The target is the bacillithiol system redox-active protein YtxJ from Bacteroidota.

Target sequence: MNWINLTEEAQLEEINKNSAVKPQVIFKHSTRCSISKTAWNRVEKSDNLPDADYYYLDLITYRDISNKIPEIYGIEHESPQVIVIKDGKASYDADHFDITVDDLSEAIA

Starting minibinder sequence: SNLSPEERKSLDFLLLNIAHHKDLLRFYKEGDVTKKGAIKVLKYLIREMKAFPAAPPYSKEINQLIKDTEKALKIVQAQ

Backbone model:
């Protein structure tokens, strides 16, 4: 799987626009947190996630971008968190140990 | 590095759960994890540690971490 680094606010606009055509997935990673590392390794190493655009957000480095996501989609922030966006709406999110490949795959499909 | 496979598995499990416990409480205190998220994770850690078949000598340390995590859970729930 190819994960796109989410490093610029303009990418949030692109994600929202493209969500009308193809599922968009954002993984918010707290790179200094062992729980986040565990969740990231589980997702990043999966071979079986459906076709979507996959974005990786280092929320420690890009906190300004991370703070905009709840504002745009009306969801509560968590760290770590994975979010699936379809048709301009957050159709699914999960956090911490609730982040599983099976549940994420179902949400994307 | 003369640990049996079972002893190494128990040590790795202990060290990972120490890290999870510490990082969760730190990030909760800093406002990066919500109360709801913290409670969910603390309950998960307690359940996983209680289910783990720990090999001596690490069973005592795992049991102490369970007790510490149960105490942390009650503190967070009361806030």
């Amino acid at each position: 799987m190819n994960w796109i680094n989410l490093t610029e606010e303009a990418q949030l606009e692109e994600i929202n626009k493209n969500s009308a055509v193809k599922p968009q997935v954002i993984f918010k990673h707290s790179t200094r947190c062992s729980i986040s590392k565990t969740a990231w390794n589980r997702v990043e190493k999966s071979d079986n996630l459906p076709d979507a655009d996959y974005y990786y957000l280092d929320l420690i480095t890009y906190r300004d971008i991370s703070n905009k996501i709840p504002e745009i989609y009306g969801i509560e922030h968590e760290s770590p968190q994975v979010i699936v966006i379809k048709d301009g709406k957050a159709s699914y999110d999960a956090d911490h140990f609730d982040i599983t490949v099976d549940d994420l795959s179902e949400a994307i499909a | 590095s003369n640990l049996s496979p079972e002893e190494r598995k128990s040590l790795d499990f202990l060290l990972l759960n120490i890290a999870h416990h510490k990082d969760l409480l730190r990030f909760y205190k800093e406002g990066d994890v919500t109360k709801k998220g913290a409670i969910k994770v603390l309950k998960y850690l307690i359940r996983e540690m209680k289910a783990f078949p720990a090999a001596p000598p690490y069973s005592k340390e795992i049991n102490q971490l369970i007790k510490d995590t149960e105490k942390a859970l009650k503190i967070v729930q009361a806030q």

All structures and outcomes described here are computed predictions, and none has been tested experimentally.

## Trial 1: K40M

Lys40, in the binder's second helix, forms salt bridges with the target's Asp95 and Asp98 and packs against the latter. How does K40M affect affinity?

Predicted affinity decreases, so the starting design remains the parent, the best design so far. Methionine rests against target His96, but that contact apparently does not make up for what lysine provides.

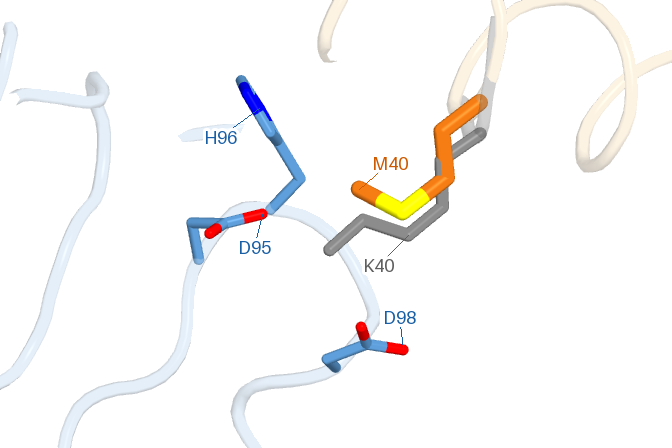
K40M with target Asp95, His96 and Asp98; the old side chain is gray, the new one orange and the target's residues blue. The close-ups each come from a single predicted structure, whose polar contacts are dashed; the text counts only contacts that most of the models share.

## Trial 2: V41E

Val41, also in the binder's second helix, lies against target His96 and Phe97. Does V41E compromise recognition of the target?

Yes, predicted recognition suffers severely, and the parent is kept. No reliable bound arrangement emerges, probably because burying a charge against these rings is costly.

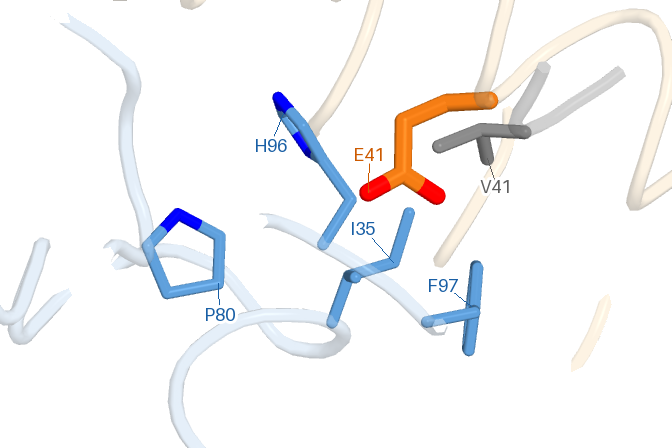
V41E with target Ile35, Pro80, His96 and Phe97.

## Trial 3: H20N

His20, in the binder's first helix, hydrogen-bonds to target Ser34 and packs against Ser34, Ile35 and Phe97. Might H20N make this a weaker binder?

Yes, it is predicted to be much weaker, so histidine stays. Asparagine keeps the hydrogen bonds and the Ile35 contact but loses the other packing, suggesting that the ring's bulk matters alongside its polarity.

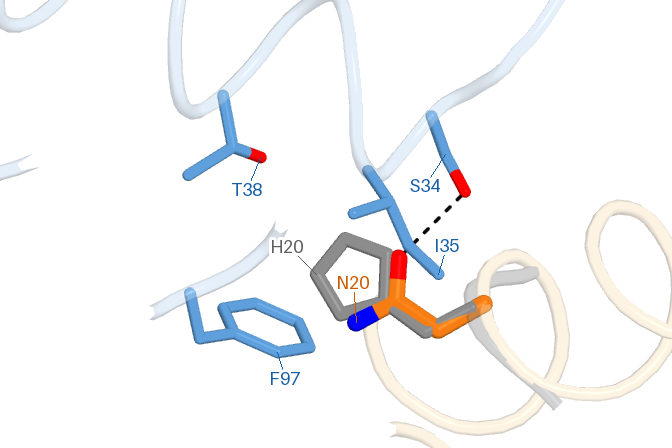
H20N with target Ser34, Ile35, Thr38 and Phe97.

## Trial 4: K40D

The parent's Lys40 pairs with target Asp95 and Asp98. What is the binding verdict on the charge reversal K40D?

No real change is predicted, and the parent stands. Aspartate makes no lasting target contact, while the binder's Asp32 gains a backbone hydrogen bond with target Ser79. The lysine's salt bridges thus seem dispensable, and their loss alone does not explain the K40M result.

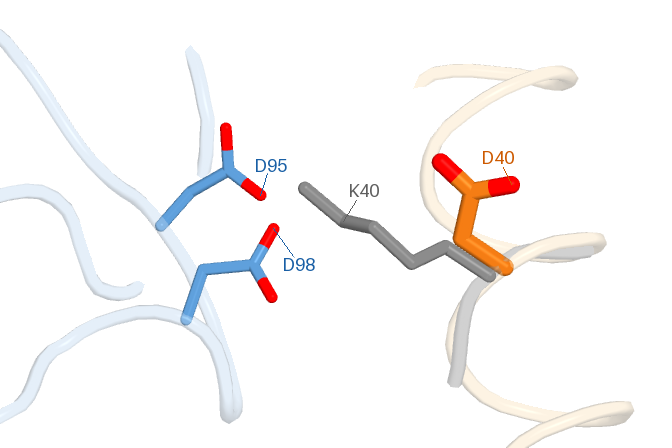
K40D with target Asp95 and Asp98.

## Trial 5: F27I

Phe27, in the binder's first helix, rests against target Arg32 and Cys33. What effect does F27I have on affinity?

Computed affinity falls, and the mutation is dropped. Isoleucine only grazes target Cys33 and Ser79. Its shorter, branched side chain seems to offer nothing in place of the ring's contact with Arg32.

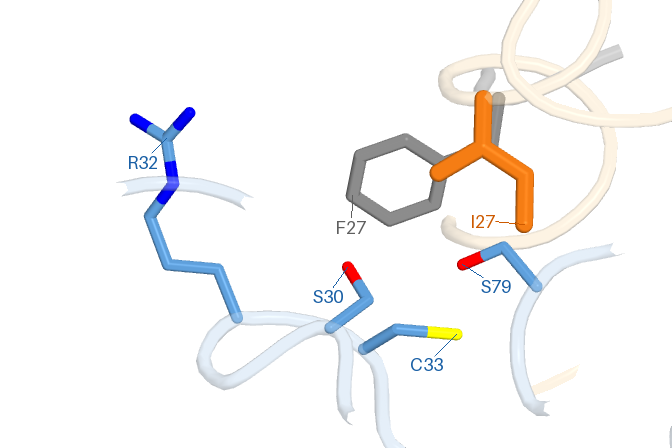
F27I with target Ser30, Arg32, Cys33 and Ser79.

## Trial 6: F27P

F27P replaces the same ring, which meets target Arg32 and Cys33, with proline. Is recognition compromised?

Yes, heavily in the prediction, and the parent is unchanged. The binder cannot be placed with confidence. Proline lacks a backbone amide hydrogen and likely distorts this part of the helix.

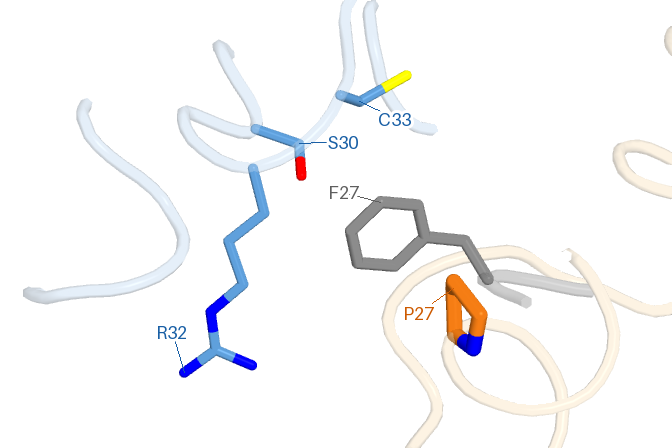
F27P with target Ser30, Arg32 and Cys33.

## Trial 7: D23N

Asp23, in the binder's first helix, touches target Cys33 and hydrogen-bonds to the backbone and side chain of Ser34. Would D23N weaken binding?

Yes, far weaker binding is expected, so aspartate is retained. The variant has no dependable docked structure. Asparagine is similar in size, which suggests that the site needs the negative charge or both acceptor oxygens.

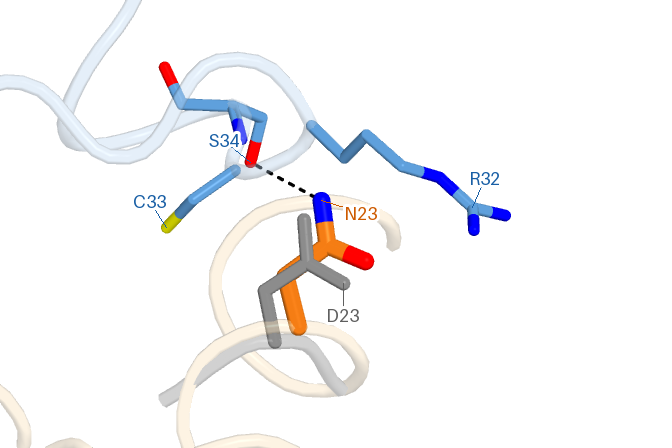
D23N with target Arg32, Cys33 and Ser34.

## Trial 8: G37S

Gly37, in the binder's second helix, makes only faint contact with target Glu78 and His96. What is the verdict on G37S?

It is favorable, with stronger predicted binding, and this variant becomes the parent. Serine hydrogen-bonds to target Glu78 and Asp95, so its hydroxyl probably fills an unused polar site. Elsewhere, binder Arg26 gains a hydrogen bond to the backbone of target Arg32, and binder Asp32 pairs backbones with target Ser79.

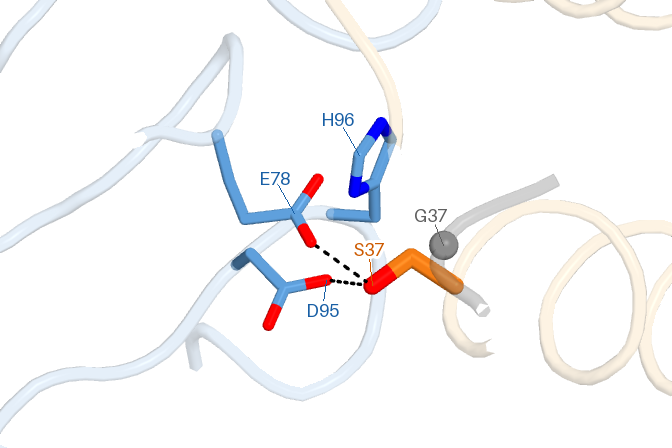
G37S with target Glu78, Asp95 and His96.

## Trial 9: F27D

In the new parent, Phe27 still lies against target Arg32 and Cys33. How does affinity respond to F27D?

Modelled affinity increases, and F27D is carried forward with G37S. Aspartate forms a salt bridge with target Arg32, and binder Leu24 now reaches target His96, though some contacts lapse, including binder His20 against target Phe97. Pairing with the arginine's charge appears more useful than covering it with a ring.

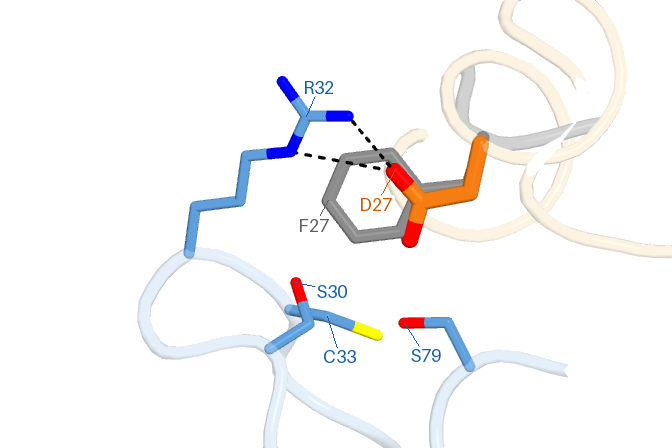
F27D with target Ser30, Arg32, Cys33 and Ser79.

## Trial 10: A19Y

Ala19, in the binder's first helix, only brushes target Ser34 in this parent. Does A19Y impair recognition?

No, predicted recognition is essentially unaffected, and alanine stays. Tyrosine makes the same marginal contact, suggesting that its extra bulk lies outside the interface.

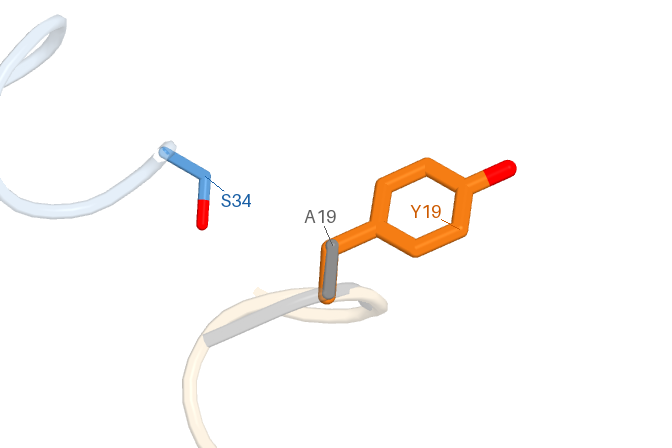
A19Y with target Ser34.

## Trial 11: D32P

Asp32, in the loop between the binder's first two helices, forms salt bridges with target Arg32 and Arg63. It also packs against and hydrogen-bonds with target His77 and Ser79, the latter backbone to backbone. Does D32P give a weaker binder?

Yes, predicted binding is far weaker, and the mutation is discarded. Proline retains the packing but none of those polar bonds, and binder Thr34 loses some contact with target Glu76 and Glu78. The loop likely depends on aspartate's charge and backbone amide hydrogen, both absent in proline.

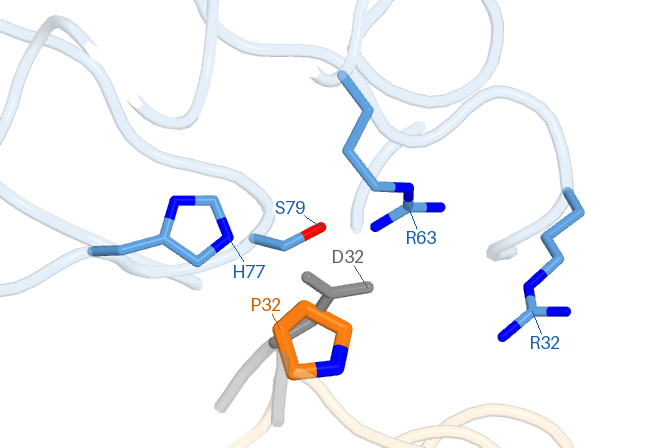
D32P with target Arg32, Arg63, His77 and Ser79.

## Trial 12: A19S

A19S adds a hydroxyl to the binder's Ala19, which sits in light contact with target Ser34. What is the verdict for binding?

The prediction shows no real change, so the parent is kept. Serine also just skims Ser34, and as with tyrosine, the side chain seems to matter little.

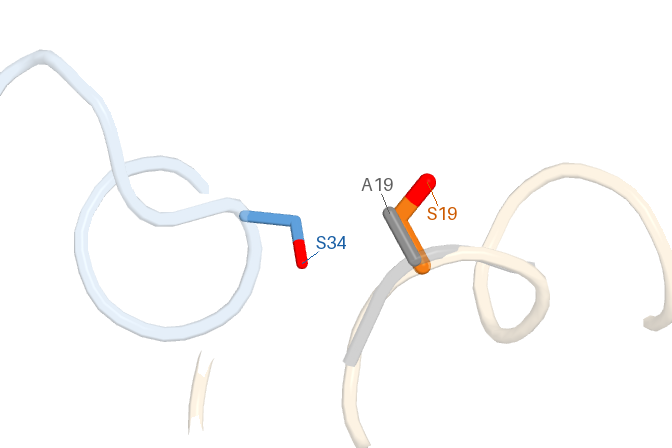
A19S with target Ser34.

## Trial 13: D23L

The binder's Asp23 sits against target Cys33 and hydrogen-bonds to Ser34. What does D23L do to affinity?

Predicted affinity drops sharply, and aspartate stays. No trustworthy complex is obtained. Leucine's side chain cannot accept hydrogen bonds, and together with D23N this points to a specific need for the carboxylate.

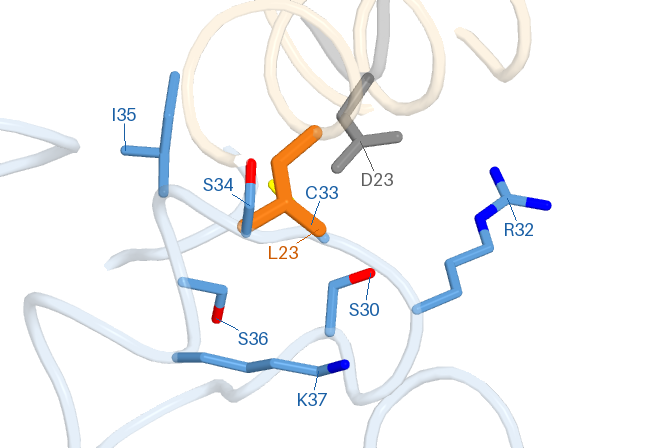
D23L laid onto the parent's pose, with target Ser30, Arg32, Cys33, Ser34, Ile35, Ser36 and Lys37.

## Trial 14: L45M

Leu45, in the binder's second helix, leans against target Phe97. Does L45M compromise recognition?

Yes, modelled recognition is poorer, and leucine is retained. Methionine still meets Phe97, so the contacts do not explain the loss, though ordering a more flexible side chain may carry a cost.

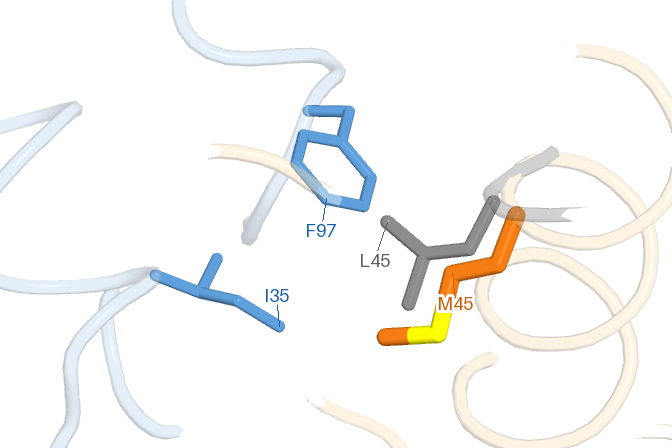
L45M with target Ile35 and Phe97.

## Trial 15: L24F

Leu24, in the binder's first helix, nestles against target Ile35 and His96. Might L24F make binding weaker?

Yes, weaker binding is predicted, and the parent stands. Phenylalanine touches the same residues, leaving no obvious cause. Its larger, flat ring may fit the space less well.

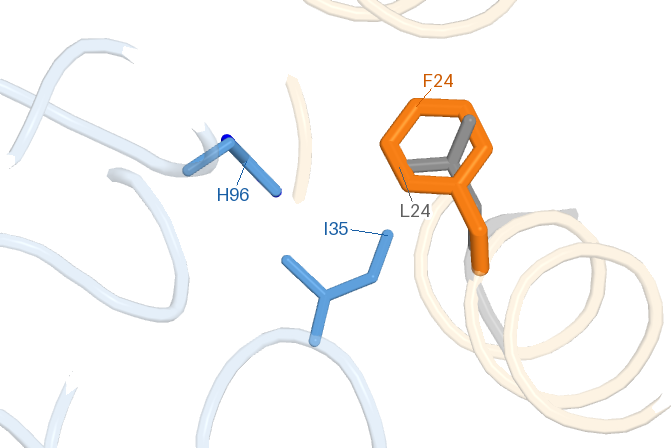
L24F with target Ile35 and His96.

## Trial 16: P57K

Pro57 lies in a binder loop and has no persistent contact with the target. What is the binding verdict on P57K?

Stronger binding is predicted, and P57K joins the parent. Lysine has no steady target contact either. Elsewhere, binder Ala19, His20 and Lys40 regain contacts with target Ser34, Phe97 and Asp98, respectively, while binder Leu24 loses target His96. The benefit is presumably indirect, and the contacts do not establish its cause.

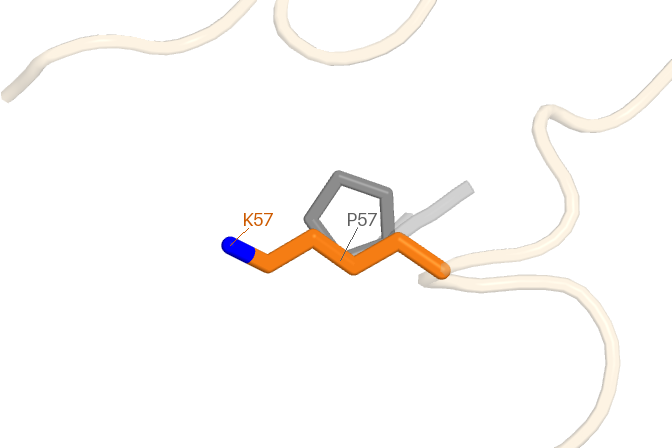
P57K, with no target residue near enough to draw.

## Trial 17: R8Q

Arg8, early in the binder's first helix, does not steadily engage the target. How does R8Q affect affinity?

There is no discernible effect on computed affinity, so arginine stays. Glutamine also lies clear of the target, which probably accounts for the neutral result.

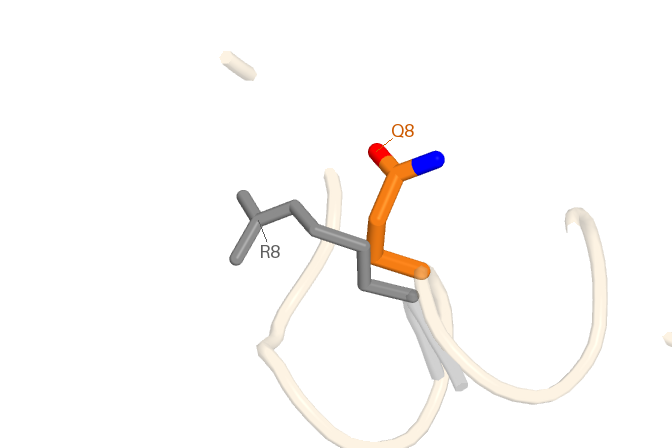
R8Q, with no target residue near enough to draw.

## The resulting design

The best design carries G37S, F27D and P57K. Its modelled interface is confident, and it is predicted to bind far better than the starting design.

Final sequence: SNLSPEERKSLDFLLLNIAHHKDLLRDYKEGDVTKKSAIKVLKYLIREMKAFPAAPKYSKEINQLIKDTEKALKIVQAQ

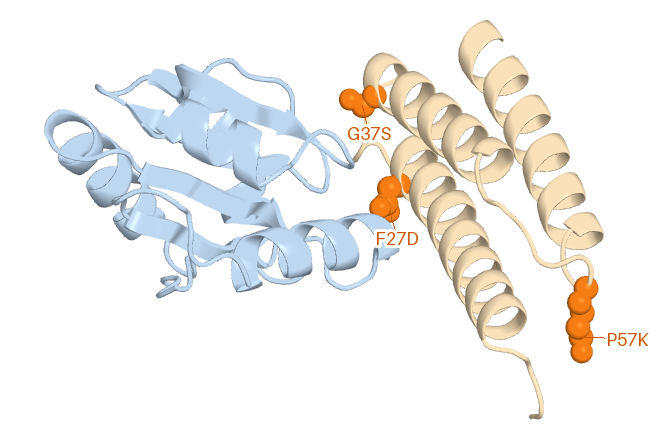
The whole final complex, with the target pale blue, the binder pale orange and the side chains changed by G37S, F27D and P57K as orange spheres.

## What this target wants from a binder

The predictions favor aspartate at binder positions 23, 27 and 32. Asp23 hydrogen-bonds to target Ser34, Asp27 pairs with target Arg32, and Asp32 ties the binder's loop to target Arg32, Arg63, His77 and Ser79. At binder position 37, they favor serine, a small hydrogen-bond donor that reaches target Glu78 and Asp95.

Against target Ile35, His96 and Phe97, the predictions favor the binder's His20 ring and the aliphatic Leu24, Val41 and Leu45. Binder Tyr44 also covers this patch, but its importance is untested. Away from the interface, lysine is favored over proline at position 57 for unclear reasons. Binder positions 8 and 19 tolerate the substitutions tried, and position 40 accepts aspartate but fares worse with methionine.

The predictions argue most strongly against proline at binder position 27 or 32, glutamate at 41, asparagine at 20 and loss of the carboxylate at 23. They also disfavor isoleucine at 27, phenylalanine at 24 and methionine at 45, so one hydrophobic side chain cannot be assumed to stand in for another.